Target: Peptidase inhibitor family I36, from *Micromonospora*

Target sequence: MKARMVTATGTALGTLGLLGVFAAPAAAAPQRNCAVNLDTGAMTCASSEDRALRAVGAQASLVIARTYTGADYTGTVLAWSQARECTPTYDAEWQWDDLRSTAVGDLNNKISSVHTYHQCDVKLFDGINFTGASSTWIDQSPKLANIGDGWGNRAGSIKFS

Starting binder (a 63-residue minibinder): NVEIIMIPLGPGTIKFIKPQGDEVIIPAKSAEEMLEKFKKVFSKEFKYFTEEEVLENIKKTLQ

Predicted complex (target, then binder):
């Protein structure tokens, strides 16, 4: 069986692009189902959440949180997964340092609700790389705007515990 | 046949495209870290490549 790896270089692709290569938008397929594997940072979208989770590693089968761009668990959803349950101790076992770069695109200042599972809580940070103000540990909230002094559409990074 | 396409998406970030068209995006702080993540995510596909081969292609993609 033969196997190959192919590396794309920007210079060669740029030249071909000038000759009328169709730039199909990666635009929103209906029912995009996106997931992040917190153990590796691998992320994808697929035709189902289960397919997305499998594509980023079979051992990352526990969805420990879902973040939503709308209140009341609405809008664009991102599933966050890891290999094991959280513990009751708040020790920030898992994290995402830059919400500008996620499987669903830019979530900086866009998360409006969060649901957690498997004994996990989340801590939100104003800035990228866990900078700026931070929230308390949040078990779940249908409206982050009601947490503390208002955490709706504010987070730039996030920790899970 | 196993073919994996690597597309750079920015500093330390590669999009991998599998033969069936599935896409996976992986960020890492170094080529060596990317190799370790690749081995975990693509454990089935990794059997068909050597570490040197994968690392060399990662380094080229991240240049």
């Amino acid at each position: 069986m033969k196997a190959r790896m192919v590396t794309a270089t920007g210079t060669a692709l740029g030249t071909l692009g000038l000759l009328g290569v169709f730039a199909a938008p990666a635009a929103a397929a209906p029912q995009r189902n996106c997931a992040v594997n917190l153990d590796t940072g691998a992320m994808t979208c697929a035709s189902s959440e289960d397919r997305a989770l499998r594509a980023v590693g079979a051992q990352a089968s526990l969805v420990i949180a879902r973040t939503y761009t709308g209140a009341d668990y609405t809008g664009t959803v991102l599933a966050w997964s890891q290999a094991r349950e959280c513990t009751p101790t708040y020790d920030a076992e898992w994290q995402w340092d830059d919400l500008r770069s996620t499987a669903v695109g830019d979530l900086n200042n866009k998360i409006s609700s969060v649901h957690t599972y498997h004994q996990c809580d989340v801590k939100l940070f104003d800035g990228i790389n866990f900078t700026g103000a931070s929230s308390t540990w949040i078990d779940q909230s249908p409206k982050l705007a009601n947490i503390g002094d208002g955490w709706g559409n504010r987070a730039g990074s996030i920790k899970f515990s | 046949n196993v073919e994996i396409i690597m597309i750079p998406l920015g500093p330390g970030t590669i999009k991998f495209i599998k033969p069936q068209g599935d896409e996976v995006i992986i960020p890492a702080k170094s080529a060596e870290e990317m190799l370790e993540k690749f081995k975990k995510v693509f454990s089935k596909e990794f059997k068909y490549f050597t570490e040197e081969e994968v690392l060399e292609n990662i380094k080229k993609t991240l240049q």

All the structures and binding results described here were computed by models; none was measured in a laboratory.

## Round 1: Gln20→Asp + Lys44→Glu

The template, here the starting binder, was altered by Gln20→Asp + Lys44→Glu. Its predicted grip on the target was thereby tightened, by a plain margin, and both edits were carried forward. Gln20 sits in a loop and had no steady contact with the target. Asp20 came just within reach of the target's Arg51, and its negative charge suits that positive neighbor, which may account for some of the gain. Residue 44, in helix 2, had no steady contact before or after, so its share is unknown.

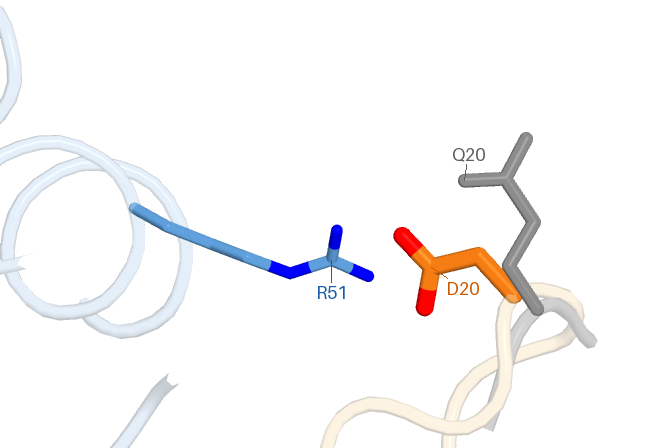
Close-up of Gln20→Asp with the target's Arg51; the old side chain is gray, the new one orange and the target's residues blue. Here and below, any dashes link polar atoms that lie close in one sampled model; the text follows the consensus of the predictions, so the two can differ.

## Round 2: Val2→Pro

The binder with Val2→Pro was predicted to match the template, which therefore stayed as it was. Val2 lies in strand 1, where its side chain rested against the target's Ala3 and its backbone hydrogen-bonded with the backbone of the target's Arg4. Pro2 gave up the contact with Ala3 but kept the backbone pairing. Keeping that pairing is a likely reason the swap cost so little.

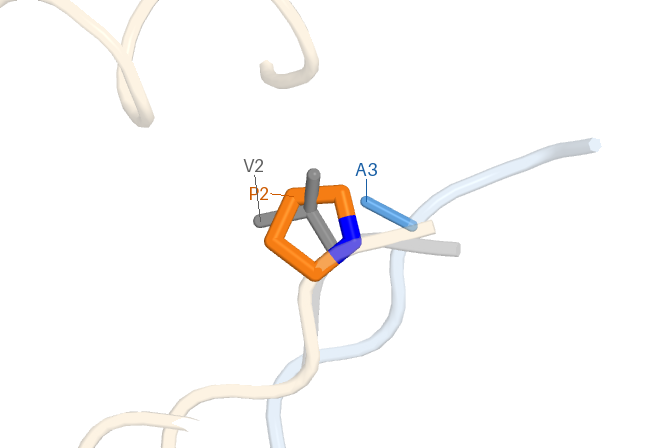
Close-up of Val2→Pro beside the target's Ala3.

## Round 3: Val41→Ser + Tyr48→Arg

With Val41→Ser + Tyr48→Arg applied to the binder, predicted binding went down by a large margin. The template was kept. Val41, in helix 1, had nestled against the target's Thr40 and Val56. Ser41 formed a hydrogen bond to Thr40 but no longer met Val56. In helix 2, Tyr48 had only grazed the target's Ala3, while Arg48 lay more firmly against it. The binder's Val24 also picked up the target's Ala42. The likeliest loss is the greasy contact at Val56, which a small polar serine cannot replace, but the two edits were not separated here.

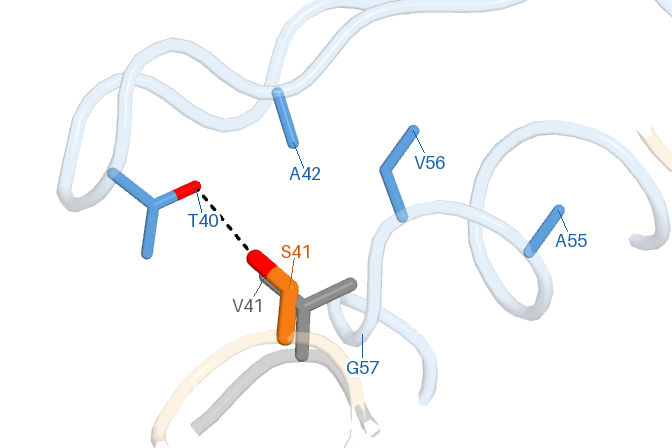
Close-up of Val41→Ser with the target's Thr40, Ala42, Ala55, Val56 and Gly57.

## Round 4: Ile26→Ser

With Ile26→Ser present, the binder's modelled hold on the target loosened greatly, so the edit was dropped. Ile26 is in strand 3, where its side chain covered the target's Ala42. The model gave no reliable placement for the serine version, so its new contacts can't be read. Serine is smaller and more polar than isoleucine, and it probably makes a poor partner for a greasy alanine.

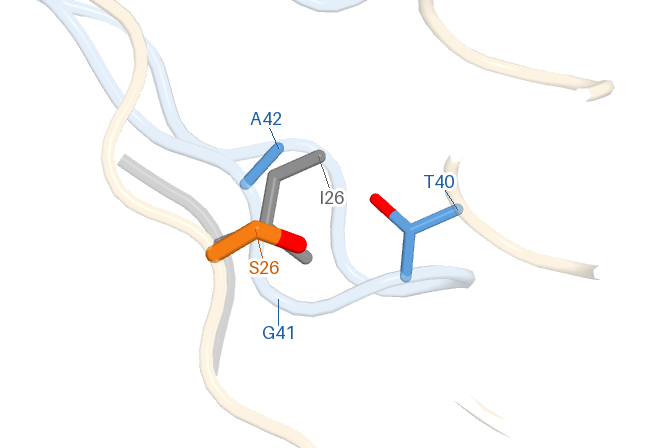
Close-up of Ile26→Ser with the target's Thr40, Gly41 and Ala42.

## Round 5: Lys15→Met

Applied to the template, Lys15→Met was computed to be binding-neutral, and the template did not change. Lys15, in strand 2, had no steady contact with the target. Met15 reached the target's Val21, a sensible greasy pairing, and the binder's Asp22 gained a contact with the target's Ala55. Neither addition moved the prediction. The new contacts may simply lie at the margin of the interface.

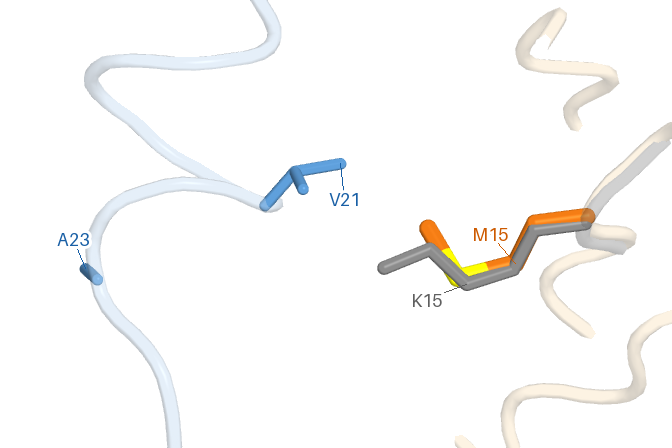
Close-up of Lys15→Met with the target's Val21 and Ala23.

## Round 6: Asp22→Trp + Glu53→Val

The binder was altered by Asp22→Trp + Glu53→Val. Its predicted grip was loosened by a large margin, and neither edit was kept. Asp22, in strand 3, had formed a salt bridge with the target's Arg51. Glu53, in helix 3, had only brushed the target's Met5. No dependable pose came back for the double variant. Tryptophan carries no charge to offer Arg51, which is a reasonable suspect, though the change at residue 53 can't be ruled out.

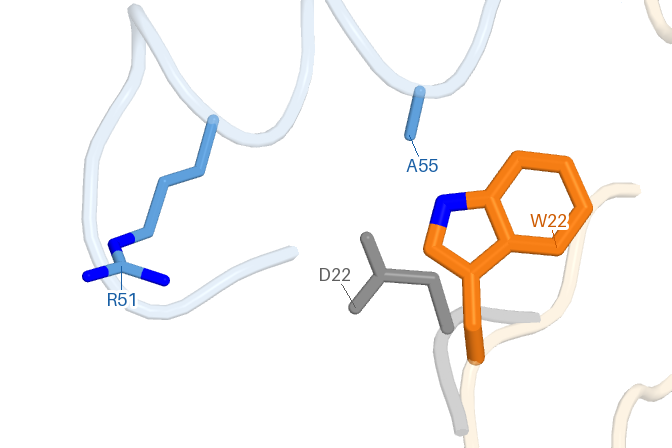
Close-up of Asp22→Trp with the target's Arg51 and Ala55.

## Round 7: Thr13→Ile + Lys40→Ile + Glu51→Asp

The binder with Thr13→Ile + Lys40→Ile + Glu51→Asp was predicted to outbind the template by a plain margin, and it became the new template with all three edits. Residue 13, in strand 2, and residue 51, in helix 3, had no steady contact with the target in either version. In helix 1, Ile40 rested against the target's Thr40 just as Lys40 had. Elsewhere, the binder's Lys18 gained a side-chain hydrogen bond to the backbone of the target's Ala55, and its Val24 reached Ala42. Those additions fit the result, but the contacts don't show which edit brought them about.

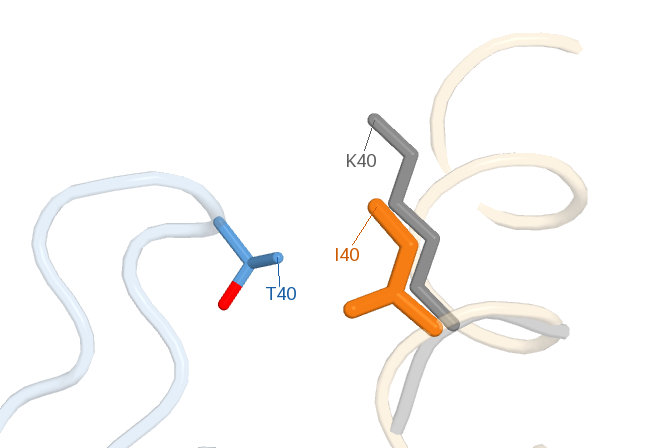
Close-up of Lys40→Ile with the target's Thr40.

## Round 8: Ile4→Gly + Asp20→Glu + Glu23→Asp

With Ile4→Gly + Asp20→Glu + Glu23→Asp applied to the binder, predicted binding went down by a large margin, and the template stood. Ile4, in the middle of strand 1, had paired backbone to backbone with the target's Arg4 and Val6. Gly4 made only faint contact with Met5 and Val6, and the whole pose shifted. Glu20 lost the loop's light touch on Arg51, while Asp23, in strand 3, kept its backbone hydrogen bond to Thr44. Contacts from the binder's Glu3, Lys18 and Val24 also fell away. Glycine is flexible and has no side chain, so it may have weakened the strand, but the three edits were tested only together.

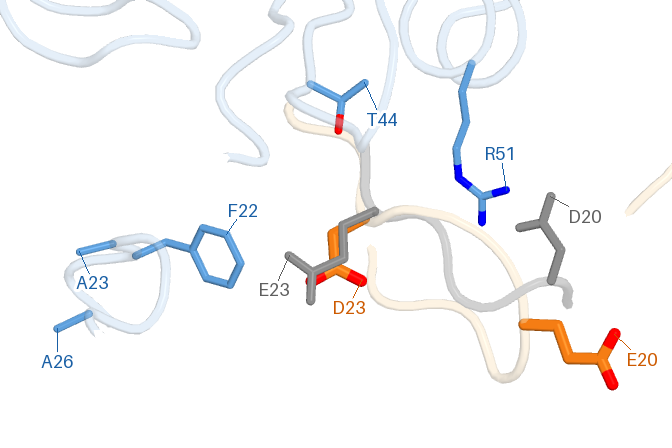
Close-up of Glu23→Asp and Asp20→Glu with the target's Phe22, Ala23, Ala26, Thr44 and Arg51.

## Round 9: Ile25→Pro

With Ile25→Pro present, the binder's hold on the target was expected to loosen greatly, and the template was unchanged. Ile25 sits in strand 3, where it used both its backbone and its side chain on the target's Met43. The proline version had no trustworthy pose. Proline lacks the backbone hydrogen that strand pairing commonly uses, so the loss of that pairing is a likely cause.

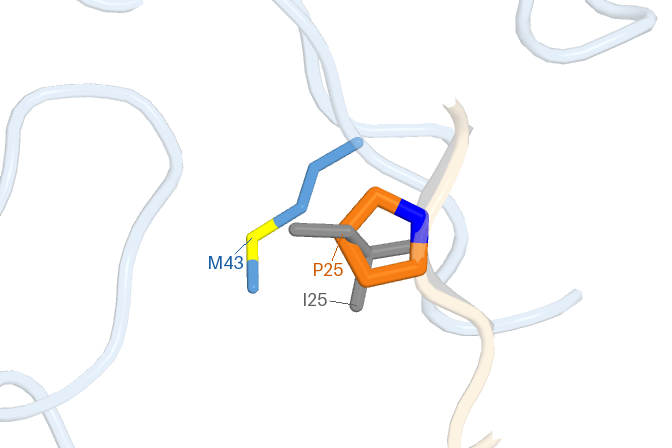
Close-up of Ile25→Pro with the target's Met43.

## Round 10: Glu3→Ile + Asn57→Arg

Applied to the template, Glu3→Ile + Asn57→Arg was predicted to be binding-neutral, and neither edit was carried forward. Glu3, in strand 1, had formed a salt bridge with the target's Arg4 and lain against Val6. Ile3 kept only a looser contact with Arg4. In helix 3, Arg57 held on to Met5, as Asn57 had, and added a hydrogen bond to Thr7. The lost salt bridge and the new hydrogen bond may have offset each other, though neither edit was tried alone.

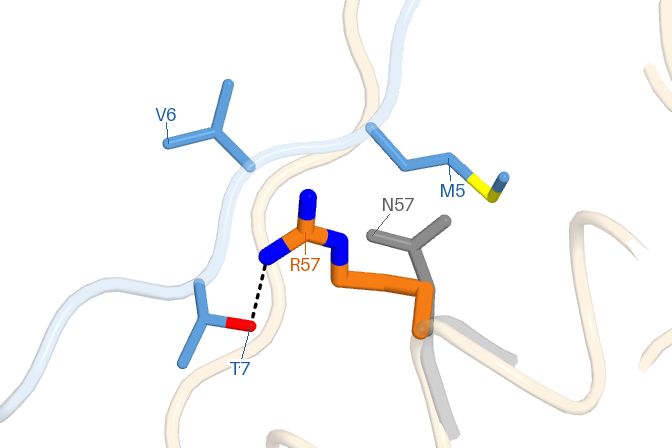
Close-up of Asn57→Arg with the target's Met5, Val6 and Thr7.

## Round 11: Val2→Pro + Leu9→Tyr + Phe38→Leu

The binder was altered by Val2→Pro + Leu9→Tyr + Phe38→Leu. Its modelled grip was loosened by a plain margin, and the template was retained. This time Pro2 lost the backbone pairing with the target's Lys2 and Arg4 and rested on Met1 instead. Residue 9, also in strand 1, had no steady contact in either version. In helix 1, Phe38 had covered the target's Met5, which the smaller Leu38 no longer reached. A new salt bridge between the binder's Lys29 and the target's Asp97 did not make up the difference. Since Val2→Pro alone was close to neutral on an earlier template, the lost aromatic contact at 38 is a plausible but unproven cause.

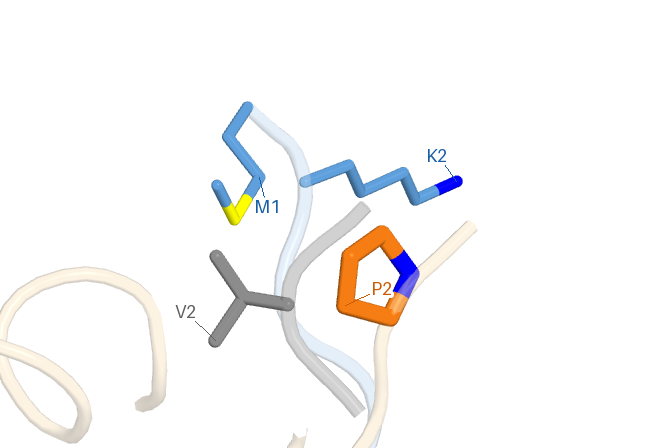
Close-up of Val2→Pro with the target's Met1 and Lys2, the old binder laid onto the new pose.

## Round 12: Val41→Trp

The binder with Val41→Trp was predicted to underperform the template by a large margin, so valine stayed. In the template, Val41 sat against the target's Val56. The tryptophan version gave no pose firm enough to interpret. Tryptophan is far bulkier than valine, and the space beside Val56 may be too tight for it. In Round 3, the smaller, polar serine had also come with a large predicted loss, although alongside a second edit.

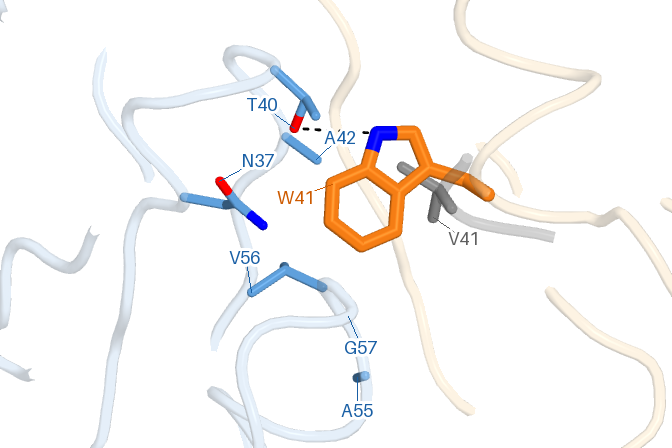
Close-up of Val41→Trp with the target's Asn37, Thr40, Ala42, Ala55, Val56 and Gly57.

## Round 13: Lys18→Tyr

With Lys18→Tyr applied to the binder, predicted binding went up by a plain margin, and Tyr18 joined the template. Residue 18 is in strand 2. Lysine and tyrosine made the same kinds of contact there: a side-chain hydrogen bond to the backbone of the target's Ala55, and packing against that residue. The contacts alone therefore don't explain the gain. One inference is that tyrosine keeps a polar group while removing a positive charge from a region that holds the target's Arg51 and Arg54.

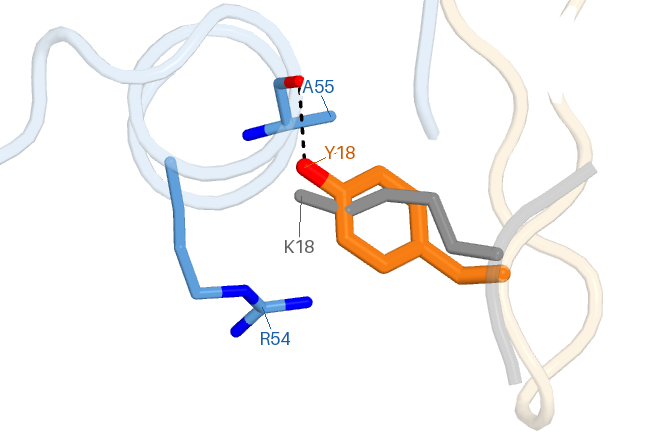
Close-up of Lys18→Tyr with the target's Arg54 and Ala55.

## Round 14: Phe49→Leu

With Phe49→Leu present, the binder's predicted hold on the target loosened greatly, and the template kept its phenylalanine. Phe49, in a loop, had spread across the target's Ala3, Arg4 and Met5. The leucine version had no pose solid enough to read. Leucine is greasy too, but it is smaller and has no aromatic ring, so it probably can't cover all three residues.

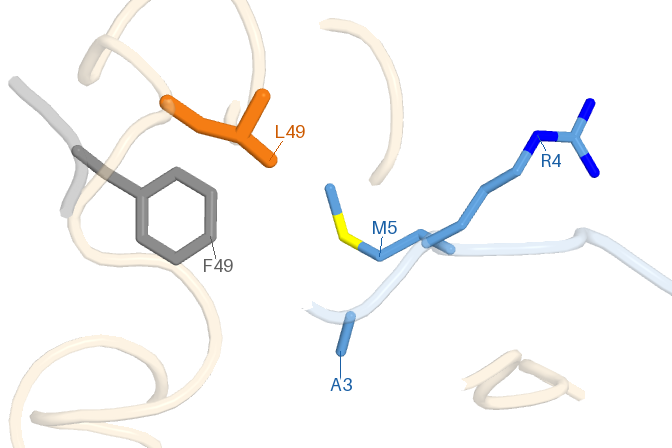
Close-up of Phe49→Leu with the target's Ala3, Arg4 and Met5.

## Round 15: Ile4→Arg

Applied to the template, Ile4→Arg was predicted to disfavor binding strongly, and it was not kept. The binder's Ile4 had paired through its backbone with the target's Arg4 and Val6. With arginine there, the pose shifted, that pairing disappeared, and the new side chain lay against Met5. Placing a positive charge close to the target's own Arg4 is a likely source of trouble.

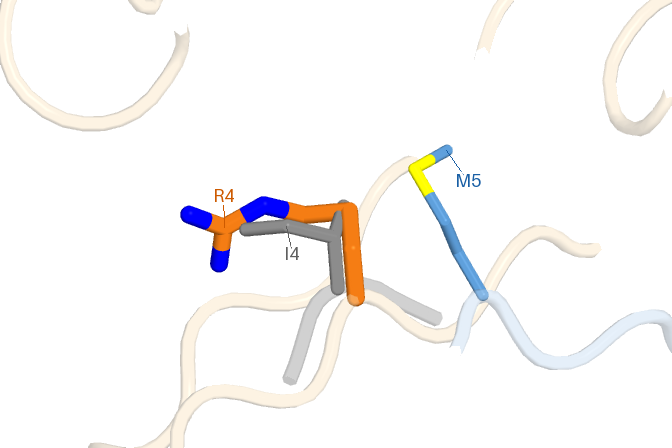
Close-up of Ile4→Arg with the target's Met5, the old binder laid onto the new pose.

## Round 16: Lys37→Glu

The binder was altered by Lys37→Glu. Its computed grip was loosened by a large margin, and the template kept its lysine. Lys37, in helix 1, had used its side chain to hydrogen-bond to the backbone of the target's Thr40 and had also rested against that residue. The model offered no reliable pose for Glu37. The edit reverses the charge, and glutamate apparently could not take over lysine's role.

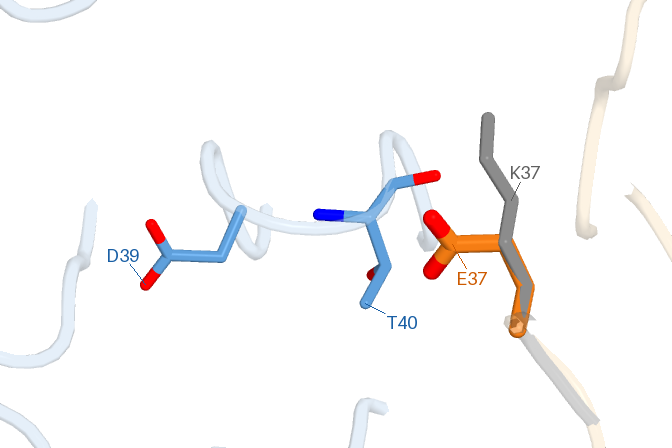
Close-up of Lys37→Glu with the target's Asp39 and Thr40, the variant laid onto the earlier design's pose.

## The best design

The best design was the template from Round 13. It carries Gln20→Asp, Lys44→Glu, Thr13→Ile, Lys40→Ile, Glu51→Asp and Lys18→Tyr, and it was predicted to bind far better than the starting binder.

Final binder: NVEIIMIPLGPGIIKFIYPDGDEVIIPAKSAEEMLEKFKIVFSEEFKYFTDEEVLENIKKTLQ

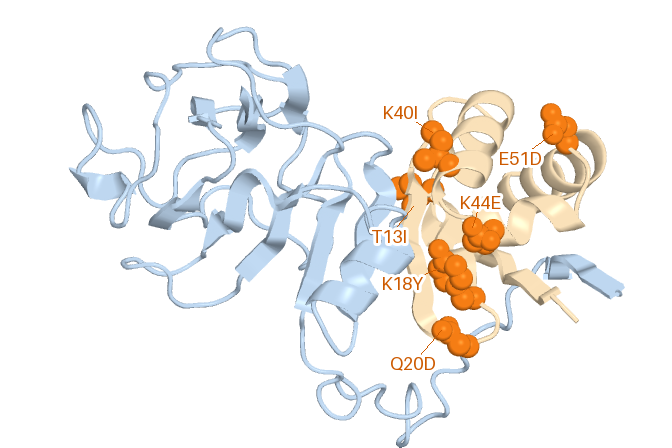
The whole final complex, with the target in pale blue, the binder in pale orange, and the side chains that differ from the start as orange spheres.

## What this target wants from a binder

The predictions favor a binder that lines up two strands with the target's exposed strand edges. Strand 1 pairs with the stretch from Lys2 to Ala8, and strand 3 pairs with Met43 and Thr44. Residue 4 should stay a strand-friendly, greasy residue such as isoleucine: arginine there was costly alone, and glycine was costly within a bundle. Proline is best avoided at 25. At residue 2 it was tolerated once and came with a loss once, in company.

Greasy side chains of the right size suit residues 26 and 41, against the target's Ala42 and Val56. Serine at 26 was costly, and so was tryptophan at 41. Phenylalanine is favored at 49, over Ala3, Arg4 and Met5, and probably at 38, over Met5.

Acidic side chains suit residues 20 and 22, which form salt bridges with Arg51 and Arg54 in the final model. The support is tentative, because these positions were only edited alongside others. Glu3 also pairs with Arg4, but replacing it in a pair of edits brought no net loss. Lysine is favored at 37, beside Thr40, and tyrosine at 18, beside Ala55. Above all, the predictions warn against breaking the paired strands, shrinking or overfilling the greasy contacts, and reversing the charge at 37.